# Substitutions in a nanobody against a bacterial lipoprotein

The target was a lipoprotein from Pseudomonadota.

Target sequence: MRRMNPLVLVALLALFGCGQAAENLSIDGAEVAGFEKDEQQIFQMVGANDGWSGEWAGDRVELYEFSDHGSVNHEAFEASVQPNNISGWVEMCVVRNLLMLSKGDNACRELERLAE

Starting nanobody, numbered sequentially along the chain: QVQLQESGGGLVQAGGSLRLSCAASGRSFSIEAMGWFRQAPGKEREFVAAVSWESGKTYNADSVKGRFTISRDNAKNTVSLQMNSLKPEDTAVYYCAALVVEPGTGERFLYWGQGTQVTVSS

Folding the sequences together gives this model.
């Protein structure tokens, strides 16, 4: 189950119309907010524009930046976060055009705060 | 545990075409994506094209859009790169890459082929 962008959503007919009320986010913006880059990933293989491993809020994470929310490649990461994985990935969250894997349960809250 | 075997490189005149292939083999693995990178002498390895295995969605570097077409054959675990309208600046060693998820661990690994030379003469 992926976390969705909590931004203000405007739909003419339906409240479910999850609109992008605000601009794309960036990994640089996440760095200002506390993400600490470690190693750049081979992000092109999953259709991202940038990707880094690192730490955020005490969690080991991987953070990927896509062109827009619709470009986010959820499928490329679903197998990594299955409950039986032994690598320790416990959460995948998506906020606007950013996708993050985390080995803890703190970093995704920080990513969501970027969109607030 | 995954081996990648490229084929199809060679010498071709500018404006010509070439088709690369890469077959993945090994024990128990699940392909998430396959693709191609290239490296010219004295330059960093650069992305060329990739395809997502399940969806078939493709991604191309701007420098090759409209000229190169990546395709996959899921049954044979093979990716191909059709290269048309070749230019001297396409001269490079082309490396097959596979993003693989290992069963049981959930880890993603990137495997590389040994590379195949493509040379485009003026």
């Amino acid at each position: 189950m992926r976390r969705m962008n909590p931004l203000v959503l405007v739909a003419l007919l339906a409240l479910f119309g999850c609109g992008q009320a605000a601009e794309n986010l960036s990994i640089d913006g996440a760095e200002v907010a506390g993400f600490e880059k470690d190693e750049q990933q081979i992000f092109q293989m999953v259709g991202a524009n940038d990707g880094w491993s690192g730490e955020w809020a005490g969690d080991r994470v991987e953070l990927y930046e896509f062109s827009d929310h619709g470009s986010v490649n959820h499928e490329a990461f679903e197998a990594s976060v299955q409950p039986n994985n032994i690598s320790g990935w416990v959460e995948m969250c998506v906020v606007r055009n950013l996708l993050m894997l985390s080995k803890g349960d703190n970093a995704c809250r920080e990513l969501e705060r970027l969109a607030e | 545990q995954v081996q990648l075997q490229e084929s199809g490189g060679g010498l071709v005149q500018a404006g010509g075409s070439l088709r690369l292939s890469c077959a993945a083999s090994g024990r128990s693995f699940s392909i998430e994506a396959m693709g191609w990178f290239r490296q010219a002498p004295g330059k960093e390895r650069e992305f060329v094209a990739a395809v997502s295995w399940e969806s078939g969605k493709t991604y191309n570097a701007d420098s090759v859009k409209g000229r190169f077409t990546i395709s996959r054959d899921n049954a044979k675990n093979t990716v191909s790169l059709q290269m048309n309208s070749l230019k001297p600046e396409d001269t490079a060693v082309y490396y097959c890459a596979a993003l693989v998820v290992e069963p049981g661990t959930g880890e993603r690994f990137l495997y590389w082929g040994q590379g195949t030379q493509v040379t485009v003469s003026s």

All structures and binding changes here were computed predictions, not measurements.

## 1. M34V

The M34V variant's predicted affinity for the target was maintained. In the binder's CDR1, methionine and valine alike only grazed target Met45, which may explain the tolerance. The starting sequence remained the running best.

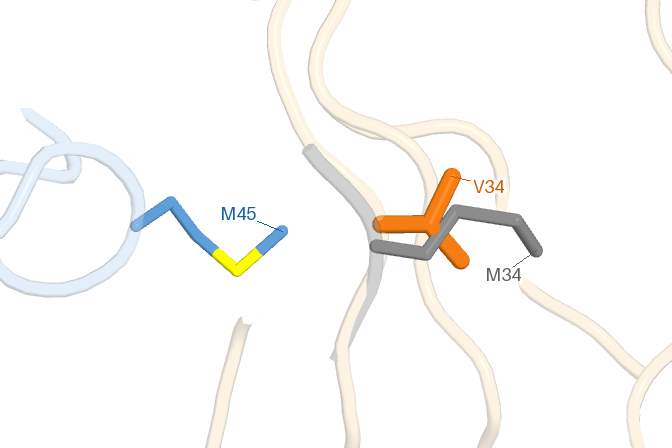
M34V beside target Met45, with the old side chain gray, the new one orange and the target blue. These views use one predicted model apiece and draw its polar contacts as dashes; the text counts only contacts that most of the models share.

## 2. L99F

In silico, the L99F variant's affinity declined relative to the running best. Leu99 in CDR3 had lightly touched target Met45 and Val46, whereas the larger phenylalanine packed against Val46. That added contact did not explain the decline.

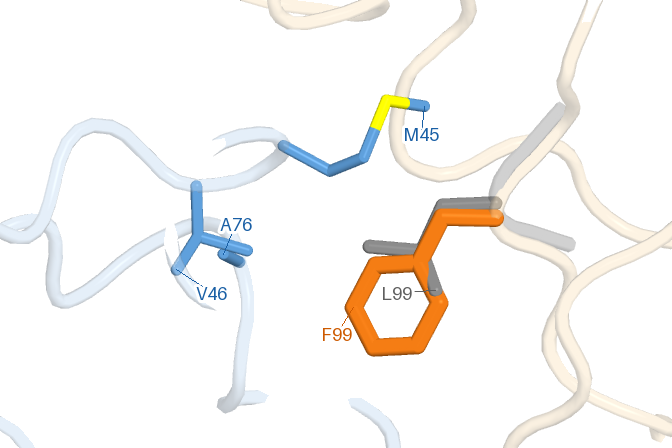
L99F with target Met45, Val46 and Ala76.

## 3. A33Y

Swapping in A33Y was predicted to leave the nanobody a far weaker binder. Ala33 in CDR1 had rested against target Met45, and tyrosine also reached Val46 and Ala76. However, binder Ala97 and Leu110 lost their packing on Met45, and a backbone hydrogen bond to target Ile86 disappeared. The ring probably crowded a closely fitted site.

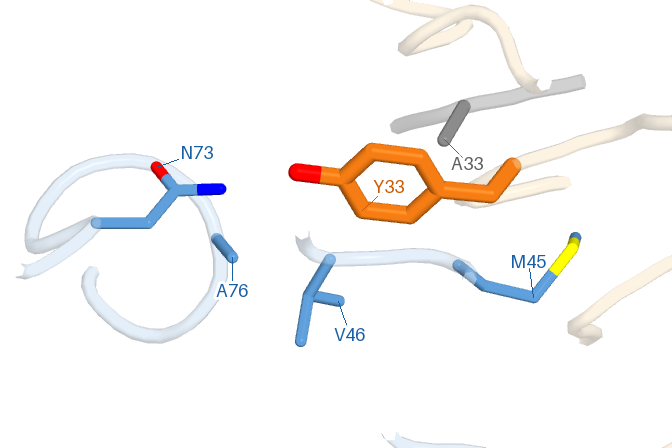
A33Y with target Met45, Val46, Asn73 and Ala76.

## 4. L99V

With L99V, the target was expected to be held more weakly. Valine packed against target Met45, which leucine had only brushed, but binder Leu110 lost its own contact there. Since a larger and a smaller residue both did worse, leucine's particular shape seemed to suit position 99.

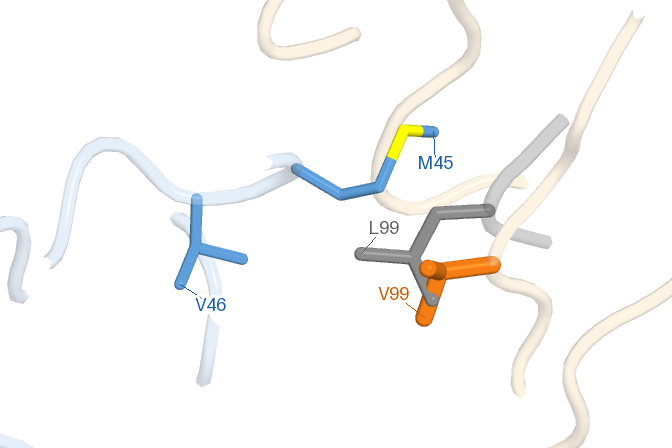
L99V with target Met45 and Val46.

## 5. Y59L

Relative to the running best, Y59L made the nanobody a poorer predicted binder. Tyr59 in CDR2 had lain against target Val46 and Gly47, while leucine merely skimmed Gln44 and Ala48. Binder Ala50 also came away from target Met45. A flat ring can cover the exposed backbone around a glycine, which branched leucine probably did less well.

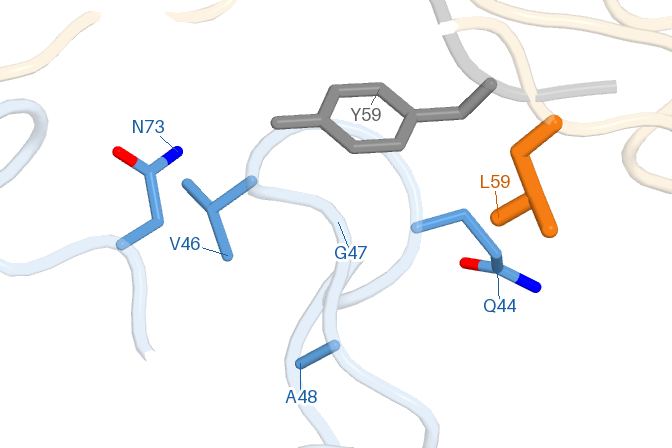
Y59L with target Gln44, Val46, Gly47 and Ala48.

## 6. G35Y/Y59Q

The G35Y/Y59Q variant's computed affinity decreased sharply. The nanobody could not be placed reliably on the target, so its new contacts were unknown. Gly35 in CDR1 had sat close to target Met45, perhaps with no room for a ring, and glutamine removed the aromatic side chain at binder position 59. Either substitution could have been responsible.

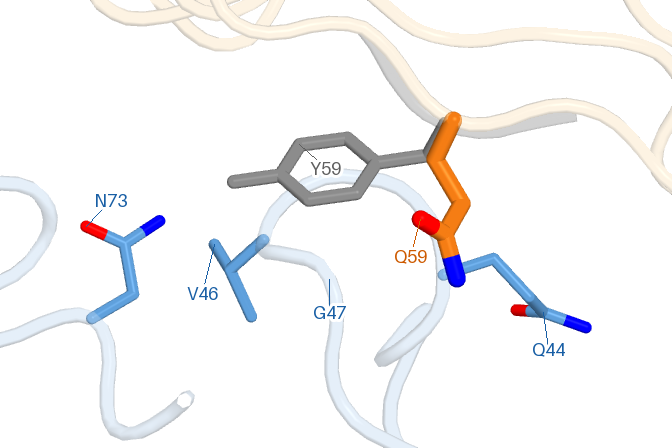
Y59Q, with the variant laid onto the earlier design's pose, near target Gln44, Val46 and Gly47.

## 7. L99I/R108Y

In silico, the L99I/R108Y variant's affinity fell below that of the running best. Arg108 in CDR3 had formed a salt bridge with target Glu62, packed against Phe77 and hydrogen-bonded to Ser80. Tyrosine kept the last two contacts and bonded to the backbone of target Ala76, but had no charge for the salt bridge.

Isoleucine, like valine before it, packed on target Met45 while binder Leu110 lost that contact. The costs of the two substitutions could not be separated.

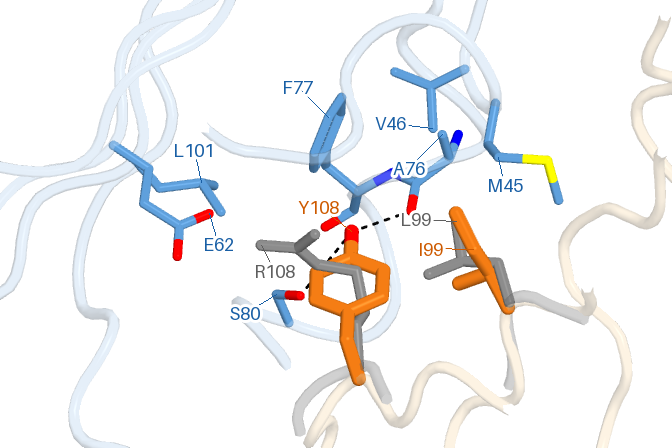
L99I/R108Y with target Met45, Glu62, Ala76, Phe77 and Ser80.

## 8. S52K/Y59T

Introducing S52K/Y59T left the nanobody a much weaker binder in the prediction. In CDR2, Ser52 had hardly touched target Asn73, whereas lysine hydrogen-bonded to it and formed a salt bridge with Glu75. Binder Thr59, however, made no lasting contact. Losing the tyrosine's packing may have outweighed the new polar bonds, although lysine was never tested alone.

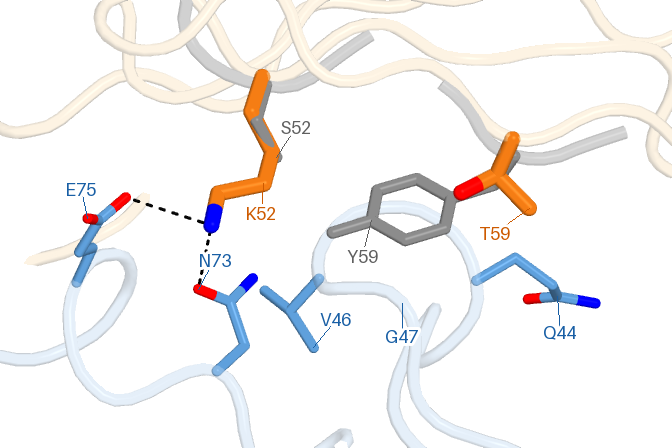
S52K/Y59T with target Val46, Gly47, Asn73 and Glu75.

## 9. L110Y

With L110Y, the target was predicted to be held more tightly. Tyrosine preserved this CDR3 position's packing on target Ile42 and Met45 and added a hydrogen bond to the Ile42 backbone, something leucine's side chain cannot offer. Elsewhere, binder Ser55 gained a hydrogen bond to target Glu75, and binder Glu107 a salt bridge to target Lys103. This design became the running best.

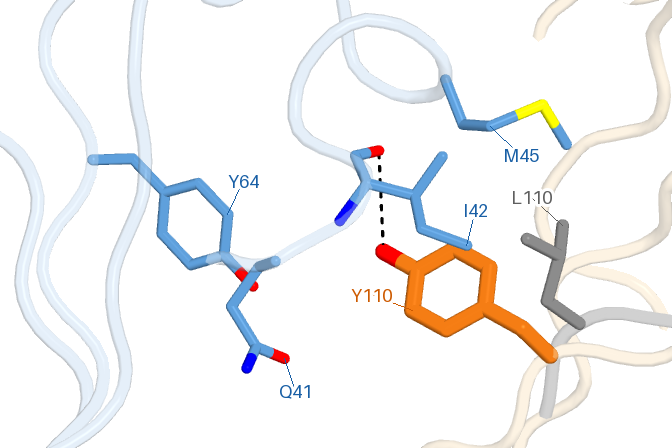
L110Y with target Gln41, Ile42, Met45 and Tyr64.

## 10. G104E/Y110D

Relative to the new running best, G104E/Y110D made the nanobody a far poorer predicted binder. Asp110 still touched target Ile42 but lost the hydrogen bond and the Met45 packing, and its charge was probably unwelcome on this hydrophobic patch. Also in CDR3, Glu104 lost glycine's backbone bond to target Ile86, so both substitutions may have contributed.

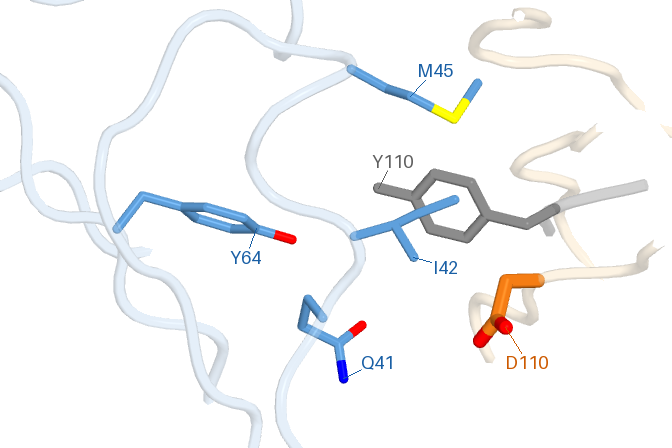
Y110D with target Ile42 and Met45.

## 11. E32S/S55W

The E32S/S55W variant's modelled affinity was essentially unchanged. Position 32 in CDR1 stayed at the fringe, near target Ala76. In CDR2, Trp55 hydrogen-bonded to target Glu75 as serine had, and added packing. Contacts lost elsewhere, with target Met45, Ala79 and Ile86, may have offset that gain. Neither substitution was kept.

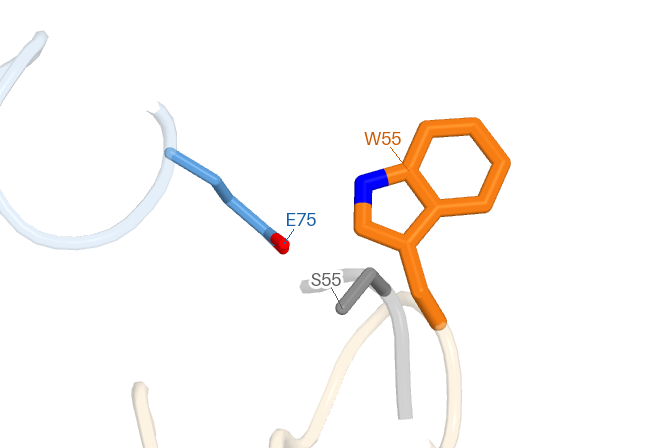
S55W with target Glu75.

## 12. Y110M

In silico, the Y110M variant's affinity dropped far below that of the running best. Methionine still packed on target Ile42 and Met45, but the hydrogen bond to the Ile42 backbone vanished, as did bonds elsewhere to target Glu75 and Ala76. Together with the leucine comparison, this suggested that hydrophobic packing alone could not replace tyrosine's rigid ring and hydroxyl.

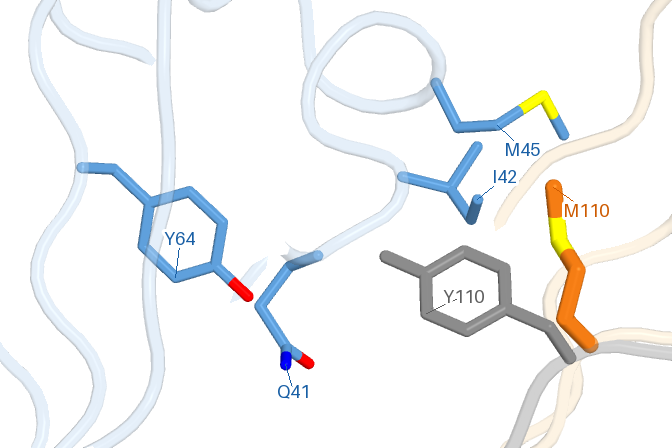
Y110M with target Ile42 and Met45.

## 13. E54R

Swapping in E54R was predicted to make the nanobody a stronger binder. Glu54 in CDR2 had only grazed target Glu75, whereas arginine packed against it and hydrogen-bonded to its backbone. Reversing the charge probably suited the acidic stretch around target Glu75 and Glu78. Although binder Arg108 lost its bond to target Ser80, E54R joined L110Y in the running best.

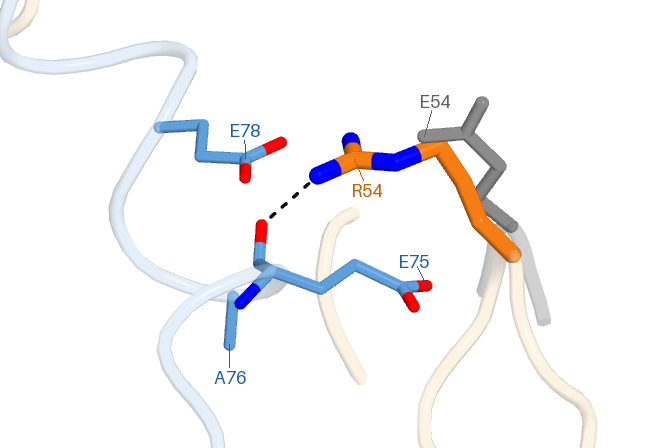
E54R with target Glu75, Ala76 and Glu78.

## 14. T105I/E107D

With T105I/E107D, the target was expected to be held about as tightly. In CDR3, Ile105 turned threonine's glancing contacts into packing on target Ile86 and backbone bonds with Ile86 and Ser87. The shorter Asp107 hydrogen-bonded to target Trp89 but lacked glutamate's salt bridge to Lys103. Gains and losses may have cancelled, and the running best stood.

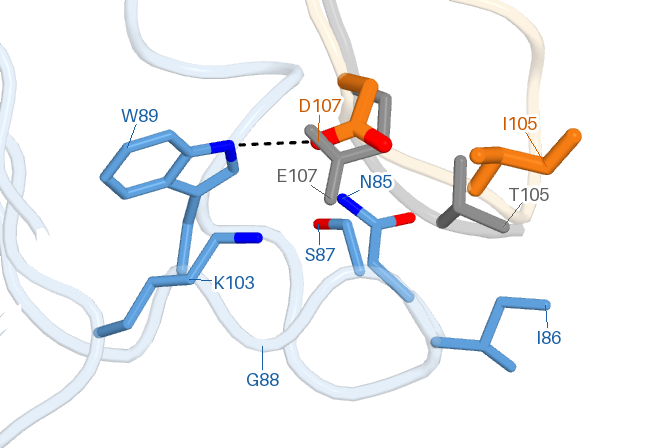
T105I/E107D with target Ile86, Ser87, Trp89 and Lys103.

## 15. S55R/A97Y

Relative to the running best, S55R/A97Y made the nanobody a much poorer predicted binder. Arg55 formed a salt bridge with target Glu75, which serine had only brushed in the running best. Tyr97 in CDR3 extended alanine's packing from target Met45 to Ile42. Yet hydrogen bonds to target Asn73, Ala76 and Ser80 were lost elsewhere. As with A33Y, bulk beside Met45 may have disturbed the fit, though neither substitution was isolated.

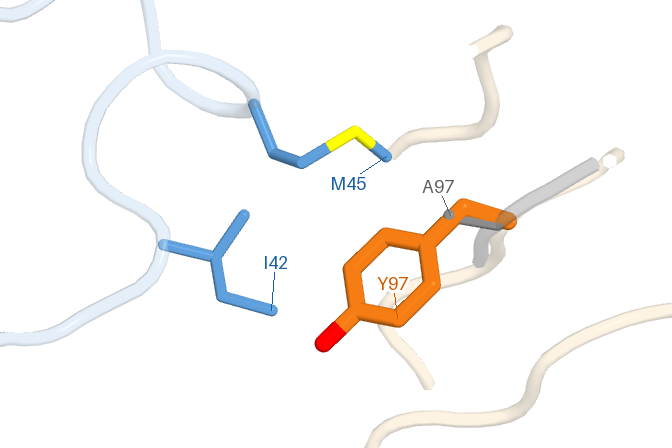
A97Y with target Ile42 and Met45.

## 16. E32L/V101F

The E32L/V101F variant's predicted affinity increased, and both substitutions were kept. Phe101 in CDR3 packed on target Ala79 as valine had, but with a broader side chain. Binder Leu32 remained peripheral while removing a negative charge near target Glu75.

The backbones of binder Trp53 and Arg54 gained hydrogen bonds to Glu75, replacing the bond from Arg54 to its backbone. Binder Gly106 switched from target Ser80 to Asn85, and binder Gly104 lost its bond to target Ile86. Better packing, reduced repulsion or both could have explained the gain.

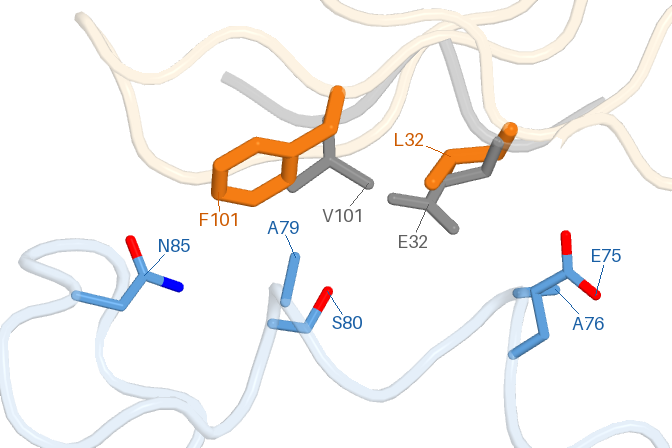
E32L/V101F with target Glu75, Ala76, Ala79, Ser80 and Asn85.

## What this target wants from a binder

The best design overall was E32L/E54R/V101F/L110Y, predicted to bind far better than the starting nanobody.

Final sequence: QVQLQESGGGLVQAGGSLRLSCAASGRSFSILAMGWFRQAPGKEREFVAAVSWRSGKTYNADSVKGRFTISRDNAKNTVSLQMNSLKPEDTAVYYCAALVFEPGTGERFYYWGQGTQVTVSS

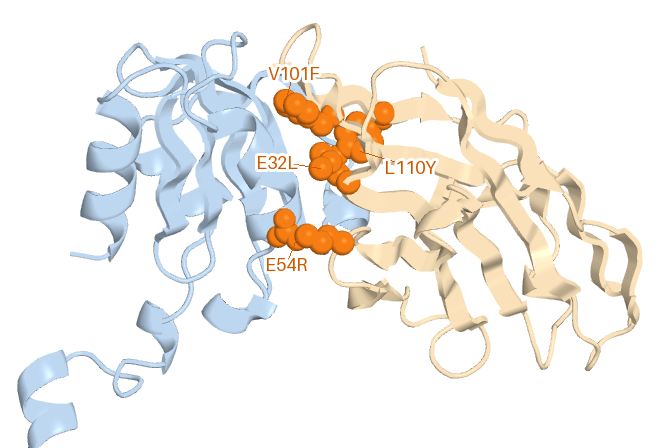
The final complex, with the target pale blue, the binder pale orange and the substituted side chains as orange spheres.

The predictions favored a close hydrophobic fit around target Ile42 and Met45, supplied by binder Phe37, Ala50, Ala97, Tyr110 and Trp112. Position 110 did best with tyrosine, which both packed and hydrogen-bonded. Nearby, the binder's aromatic Phe47 covered target Gln44, and its Tyr59 covered target Val46 and Gly47.

Polar contacts carried much of the rest. Binder residues 52 to 55 engaged target Asn73 and Glu75, and the favored arginine at position 54 ended up paired with target Glu78. In CDR3, Arg108 and Glu107 complemented target Glu62 and Lys103, while Phe101, favored together with Leu32, lay against target Ala79.

The predictions disfavored designs that replaced binder Tyr59, Leu99, Arg108 or Tyr110, or put tyrosine at the small positions 33, 35 and 97, although the evidence for 35, 97 and 108 came only from paired substitutions. A new contact often brought no predicted benefit when established ones were lost alongside it.